# Mutational analysis of a minibinder against an Fe-S metabolism associated domain

The target is the Fe-S metabolism associated domain-containing protein from Chlorophyta.

Target sequence: MARYKQLLFYAAKLPAMPAEQHQAENKVEGCVSQVWVVPELRDDGKIYWTADSDSQLTKGLAALLVLGLSGCSPAEILSLQPGFIEMLGLKQSLTPSRNNGFLNMFLKMQKLTLGLASSASGSN

Starting minibinder sequence: MSDKEKAKMNFLKIKERFEAILYGKPFPEEFPKGYPVISKERREELKKLFGAEEVEKFYEEYILKNQ

Backbone model:
Amino acid sequence: MARYKQLLFYAAKLPAMPAEQHQAENKVEGCVSQVWVVPELRDDGKIYWTADSDSQLTKGLAALLVLGLSGCSPAEILSLQPGFIEMLGLKQSLTPSRNNGFLNMFLKMQKLTLGLASSASGSN
Amino acid sequence: MSDKEKAKMNFLKIKERFEAILYGKPFPEEFPKGYPVISKERREELKKLFGAEEVEKFYEEYILKNQ
Repeated sequence: MARYKQLLFYAAKLPAMPAEQHQAENKVEGCVSQVWVVPELRDDGKIYWTADSDSQLTKGLAALLVLGLSGCSPAEILSLQPGFIEMLGLKQSLTPSRNNGFLNMFLKMQKLTLGLASSASGSN
Repeated sequence: MSDKEKAKMNFLKIKERFEAILYGKPFPEEFPKGYPVISKERREELKKLFGAEEVEKFYEEYILKNQ
């Protein structure tokens, strides 16, 4: 479908992630593919994301989240209920396992946001 | 504007951005200055998802300090 093609298009635009960023703390659990997401809290108070995966479709889903959530504050990201994912209209275009993986990526990004925002006040 | 309405506005603006990506439309110029309120109900959901200790630390270190 057109949405599937867009996901593959964005997967191709993700820059290669250095192997040293493939850390366990950044790996999304509950996905059939390997996927990593890495946040950066910048001086503007916003989080900017990168991602990688060994599957092109999973990489496209990660790229969607990277593009949609980069430039958001921690509060903006954490205010989104999990039902947000269903309201994007992708559920009908993806298998159940891919929908579950997409949700797990989103929840992982929220978990990382929580930890990053909690420690930012004490960092340089 | 109520916290519920503020949360809905934030949700709709982020949704618009994702839809622009999915449909190949121009991004909105900026996220509108939203009012990203973590409601009492959402705070409890976050505790269920990620643990009460972690959420309470986020609230103390981030939410209260950025009021």

All structures and rankings here are computational predictions, not measurements.

## Variant 1

Binder lysine 57 is mutated to methionine and phenylalanine 58 to histidine, both in helix 3. Lys57 touches target Ser118, while Phe58 rests against Leu78, Leu114 and Ala117. The variant ranks far worse than the starting design. No reliable binding mode emerges, possibly because histidine is too polar for this hydrophobic patch.

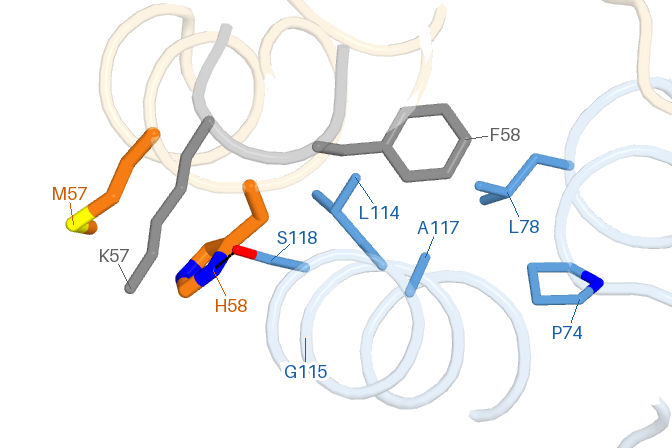
Phenylalanine 58 to histidine and lysine 57 to methionine (old side chains gray, new orange), with target Leu78, Leu114 and Ser118 in blue. Each close-up shows one of several predicted models, with close polar atoms joined by dashes; the text follows the consensus of the predictions, so the two can differ.

## Variant 2

Arginine 17 changes to phenylalanine in helix 1, and lysine 65 to histidine in helix 3. Arg17 hydrogen-bonds to the backbone of target Leu67 and Ser70; Lys65 only grazes Ser121. This pair ranks worse than the start. The binder's placement becomes uncertain, perhaps because a phenyl ring cannot donate those hydrogen bonds.

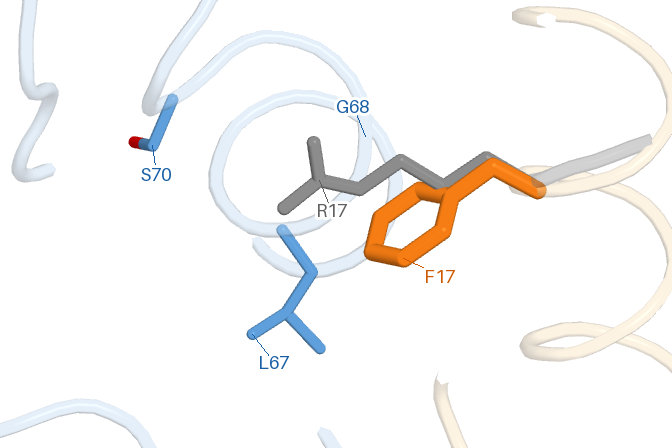
Arginine 17 to phenylalanine, with target Leu67, Gly68 and Ser70.

## Variant 3

The mutations are phenylalanine 31 to methionine, in the loop after helix 1, and tyrosine 62 to proline, in helix 3. Phe31 contacts target Cys72, and Tyr62 contacts Pro74 and Ala117. The result ranks worse than the start. Neither replacement keeps these contacts, and proline may also destabilize the helix.

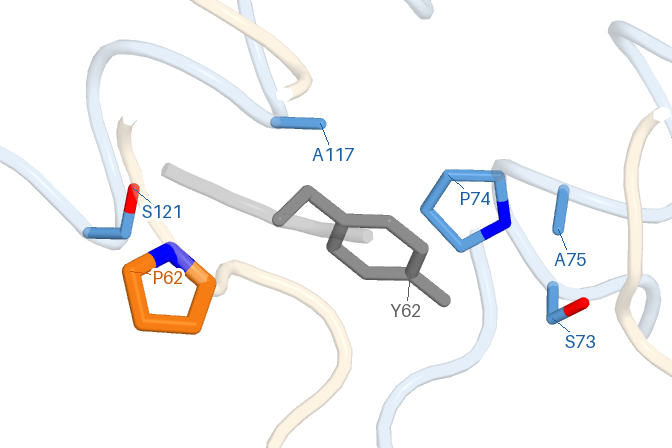
Tyrosine 62 to proline, with target Pro74, Ala117 and Ser121.

## Variant 4

Loop proline 36, which lies against target Ala75 and Glu76, is mutated to valine, and phenylalanine 58, on the target's Leu78 and Leu114 patch, to glutamate. Compared with the start, the variant ranks far worse. It yields no dependable model of the complex, plausibly because burying a carboxylate among leucines is costly.

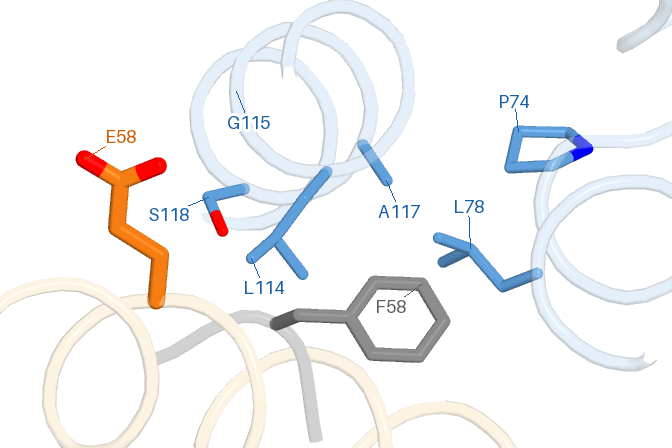
Phenylalanine 58 to glutamate, with target Leu78, Leu114 and Ala117.

## Variant 5

Phenylalanine 31 changes to histidine, and valine 55 in helix 3 to threonine. The old residues touch target Cys72 and Leu114, respectively. This variant ranks better and becomes the best design so far.

Both new residues make only glancing contact. Helix 1 meanwhile trades some interactions for others, with Phe11, Ile14 and Arg17 now reaching target Leu80, Leu69 and Cys72, respectively. The gain may come indirectly from this reseating.

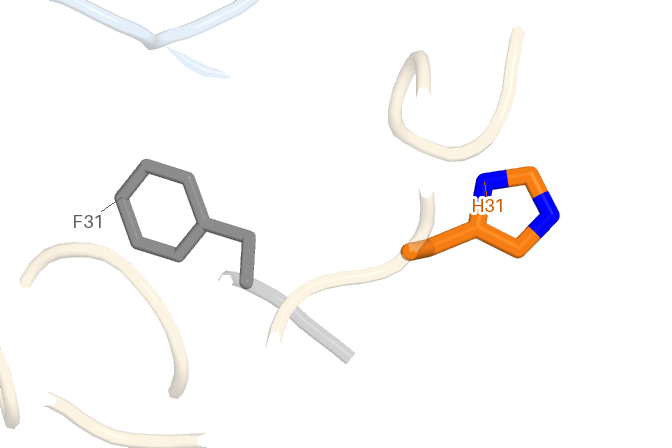
Phenylalanine 31 to histidine, with the old binder superposed on the new pose.

## Variant 6

Phenylalanine 18 in helix 1 is mutated to valine, and phenylalanine 50 in helix 2 to tyrosine. Phe18 occupies a pocket formed by target Leu64, Leu65, Gly68, Leu69, Phe84 and Leu88; Phe50 lies along target Leu107, Gln110, Lys111 and Leu114. The pair ranks worse than variant 5.

Tyr50 adds hydrogen bonds to target Gln110 and the Leu107 backbone, but Val18 falls short of Leu65 and Leu69. An underfilled pocket probably outweighs the new bonds.

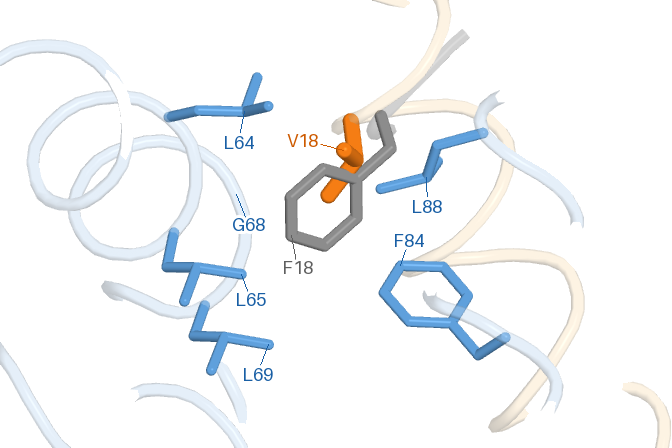
Phenylalanine 18 to valine, with target Leu65, Leu69 and Phe84.

## Variant 7

Leucine 22 in helix 1 changes to glutamine, and leucine 49 in helix 2 to isoleucine. Leu22 sits against target Leu64 and Leu88, and Leu49 against Leu107. The variant ranks better than the best design so far, and both mutations are kept.

Gln22 retains a backbone hydrogen bond to target Gln6 and adds one to the Leu88 backbone, while Ile49 shifts to target Pro82. A neutral amide may suit the pocket's rim, although either mutation could explain the gain.

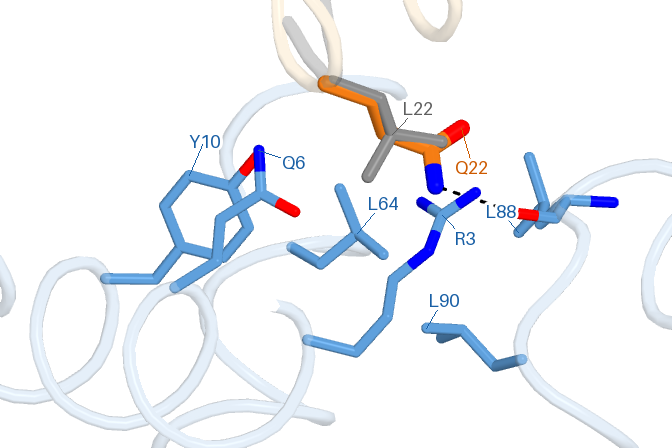
Leucine 22 to glutamine, with target Gln6, Leu64 and Leu88.

## Variant 8

Arginine 17 is mutated to lysine and loop proline 32 to phenylalanine. Arg17 now bonds to the backbone of target Gly68 and Ser70, whereas Pro32 has no consistent partner. Ranking better than variant 7, this becomes the best design so far.

Lys17 preserves both hydrogen bonds, and Phe32 makes no lasting contact. The salt bridge to target Lys46 passes from binder Glu30 to Glu29, suggesting a loop adjustment, but the contacts do not clearly explain the improvement.

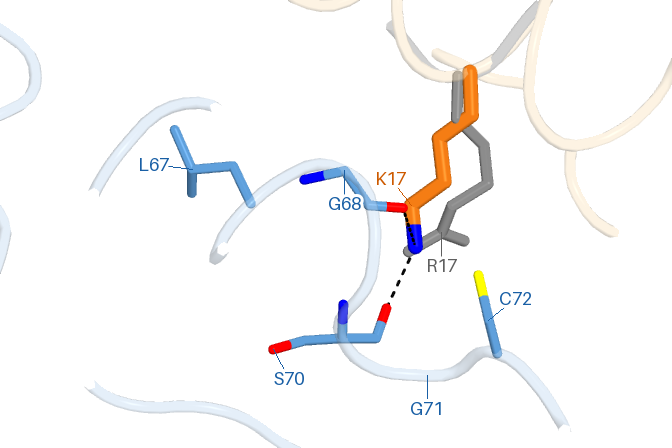
Arginine 17 to lysine, with target Gly68, Ser70 and Cys72.

## Variant 9

Lysine 17 changes to alanine and glutamine 22 to glutamate. Both old residues hydrogen-bond to the target backbone, Lys17 at Gly68 and Ser70, and Gln22 at Leu88. The combination ranks far worse than variant 8. No trustworthy pose is found, perhaps because neither new side chain can donate a hydrogen bond.

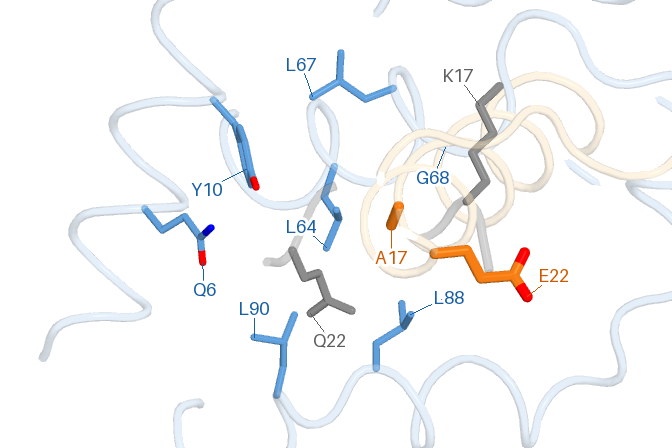
Glutamine 22 to glutamate and lysine 17 to alanine, superposed on the earlier design's pose, with target Gln6, Gly68 and Leu88.

## Variant 10

Glutamine 22 to glutamate is now paired with glutamate 45 to arginine in helix 2. Gln22 bonds to target Leu88, while Glu45 merely brushes Gln81. This variant also ranks far worse than variant 8, again without a reliable pose. Suspicion falls on the shared Glu22, which would bring negative charge near a backbone carbonyl, though it is never tested alone.

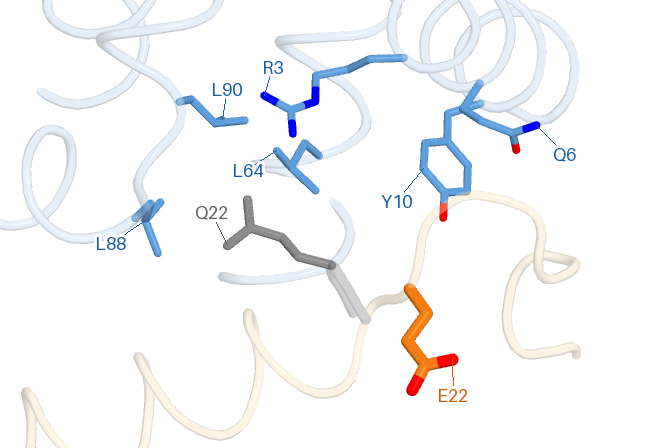
Glutamine 22 to glutamate, with target Arg3, Gln6 and Leu88.

## Variant 11

In helix 1, lysine 15 is mutated to glutamate and phenylalanine 18 to tyrosine. Lys15 touches target Met87, and Phe18 fills the leucine-rich pocket. Against the best design so far, the pair ranks worse.

Glu15 still touches Met87. Tyr18 bonds to the backbone of target Leu64 but loses Leu65 and Leu69, suggesting that its hydroxyl keeps the ring from seating fully.

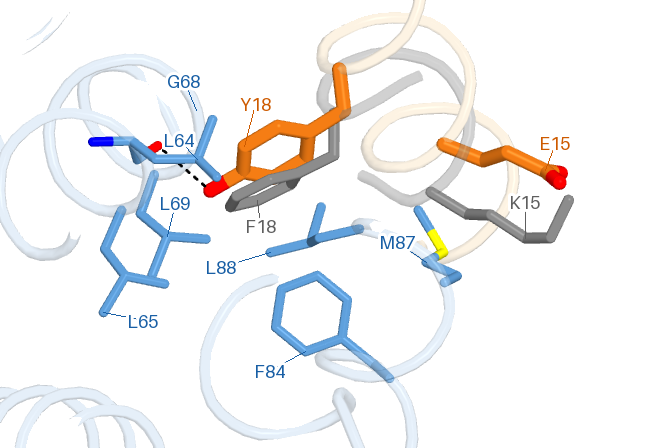
Phenylalanine 18 to tyrosine and lysine 15 to glutamate, with target Leu64, Leu69 and Met87.

## Variant 12

The mutations are glutamine 22 to arginine and loop lysine 33 to tyrosine. Gln22 engages target Gln6 and Leu88, and Lys33 skims Glu76. The result ranks far worse than variant 8.

Arg22 keeps the hydrogen bonds but sits close to target Arg3, so charge repulsion is a likely contributor. Tyr33 finds no stable partner, and binder Lys13 loses its salt bridge to target Glu76.

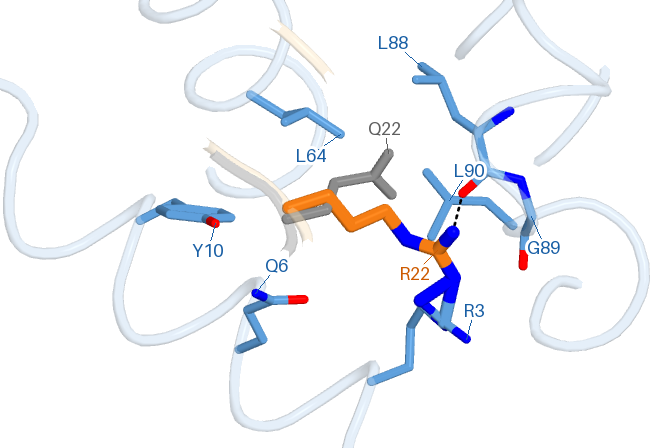
Glutamine 22 to arginine, with target Arg3, Gln6 and Leu88.

## Variant 13

Glutamate 45, in marginal contact with target Gln81, changes to phenylalanine, and phenylalanine 58, on target Leu78, Leu114 and Ala117, to tyrosine. The variant ranks far worse than the best design so far.

Tyr58 covers the same patch but loses the backbone hydrogen bond to target Ser118, and Phe45 takes over target Pro82 from binder Ile49. The added hydroxyl may fit poorly, though these modest changes hardly explain so large a drop.

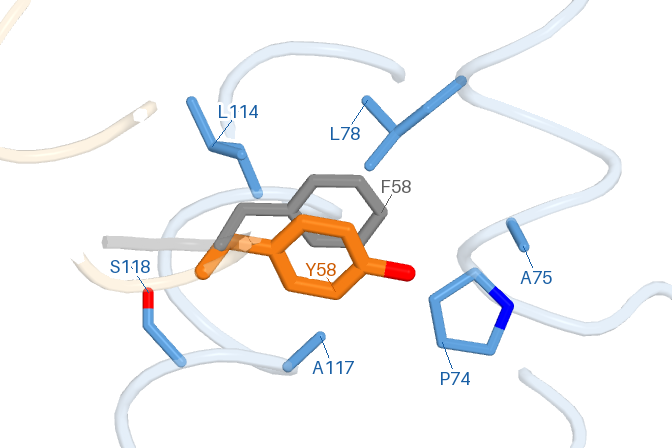
Phenylalanine 58 to tyrosine, with target Leu78, Leu114 and Ser118.

## Variant 14

In helix 1, alanine 7 is mutated to leucine and asparagine 10 to lysine. Ala7 grazes target Ser79, and Asn10 touches Glu76. Relative to variant 8, this ranks far worse. Both positions keep their partners, but binder Lys13 loses its salt bridge to target Glu76, possibly because Lys10 crowds it with a like charge.

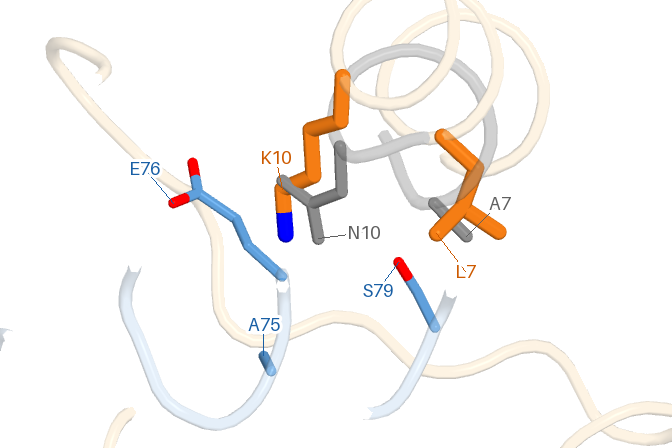
Asparagine 10 to lysine and alanine 7 to leucine, with target Ala75, Glu76 and Ser79.

## Variant 15

Lysine 13 in helix 1, the salt-bridge partner of target Glu76, changes to arginine, and the pocket-filling phenylalanine 18 to tryptophan. The pair ranks far worse than variant 8.

Arg13 scarcely reaches Glu76. Trp18 keeps the pocket contacts and bonds to the backbone of target Gly68, while binder Lys17 loses its own bond there. Both the broken salt bridge and the bulkier ring may contribute.

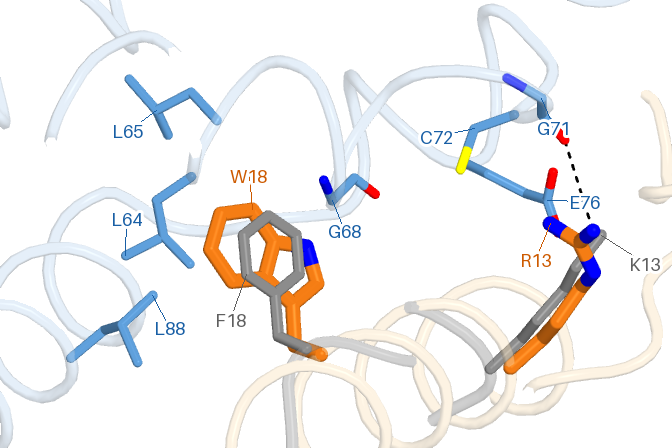
Phenylalanine 18 to tryptophan and lysine 13 to arginine, with target Leu64, Gly68 and Glu76.

## Variant 16

Phenylalanine 18 is mutated to methionine, and glutamate 61 in helix 3 to aspartate. Phe18 spans the pocket, including target Leu69, and Glu61 touches Ser118. This variant ranks worse than the best design so far.

Met18 misses Leu69, the shorter Asp61 hardly reaches the target, and binder Lys17 loses its bond to Gly68. Flexible methionine probably fills the pocket less completely than a phenyl ring.

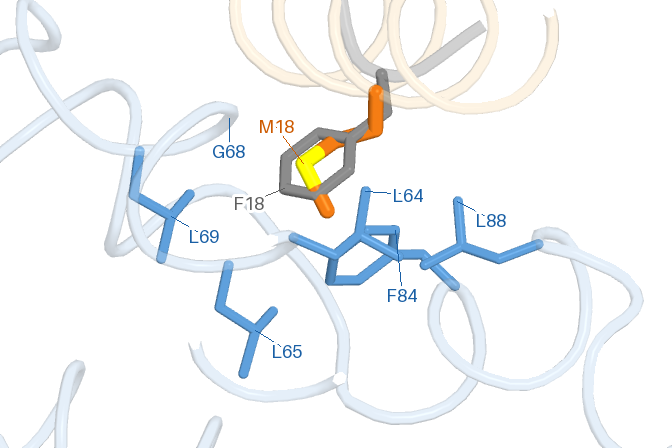
Phenylalanine 18 to methionine, with target Leu65, Leu69 and Phe84.

## Variant 17

Lysine 13 changes to glutamate and phenylalanine 58 to lysine. Lys13 pairs with target Glu76, and Phe58 covers Leu78, Leu114 and Ala117. The combination ranks far worse than variant 8.

Glu13 faces the like-charged Glu76, while Lys58 leaves Leu78 and Ala117 to lie along target Leu114, Gly115 and Ser118. Repulsion and lost hydrophobic burial are both plausible causes.

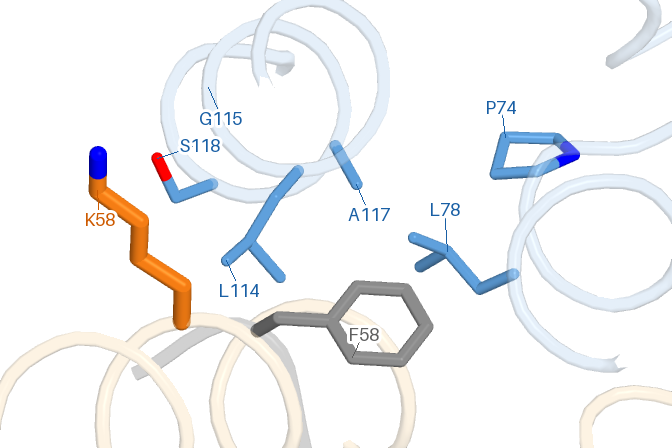
Phenylalanine 58 to lysine, with target Leu78, Leu114, Gly115 and Ser118.

## Final design and interface preferences

Variant 8 is the best design overall and ranks far better than the start. It carries Lys17, Gln22, His31, Phe32, Ile49 and Thr55, and its interface is predicted with confidence.

Final sequence: MSDKEKAKMNFLKIKEKFEAIQYGKPFPEEHFKGYPVISKERREELKKIFGAEETEKFYEEYILKNQ

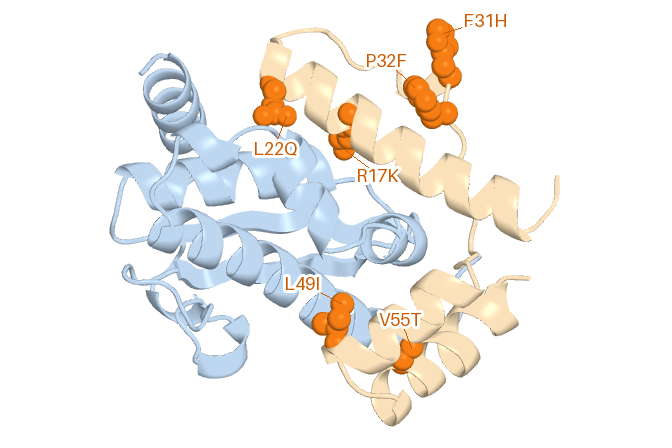
The final complex, with the target pale blue, the binder pale orange and side chains that differ from the start as orange spheres.

Because mutations come in pairs, preferences at single positions are inferred. The predictions favor phenylalanine at two hydrophobic anchors: binder position 18, in the pocket around target Leu65, Leu69 and Phe84, and position 58, on target Leu78, Leu114 and Ala117. Every variant replacing either ranks worse, even with another aromatic residue. Binder Phe11, Ile14, Ile21, Phe50 and Tyr62 extend the modelled packing, and Arg42 bonds to the target backbone at Leu78 and Leu80.

Around these anchors, the predictions favor lysine at binder position 13 opposite target Glu76, a long hydrogen-bond donor such as lysine at 17, and an uncharged residue such as glutamine at 22. Positions 31 and 55 tolerate polar side chains. The predictions disfavor either charge at 22, an acid at 13, loss of the donor at 17, a second lysine at 10 beside the salt bridge, and proline at 62 in helix 3.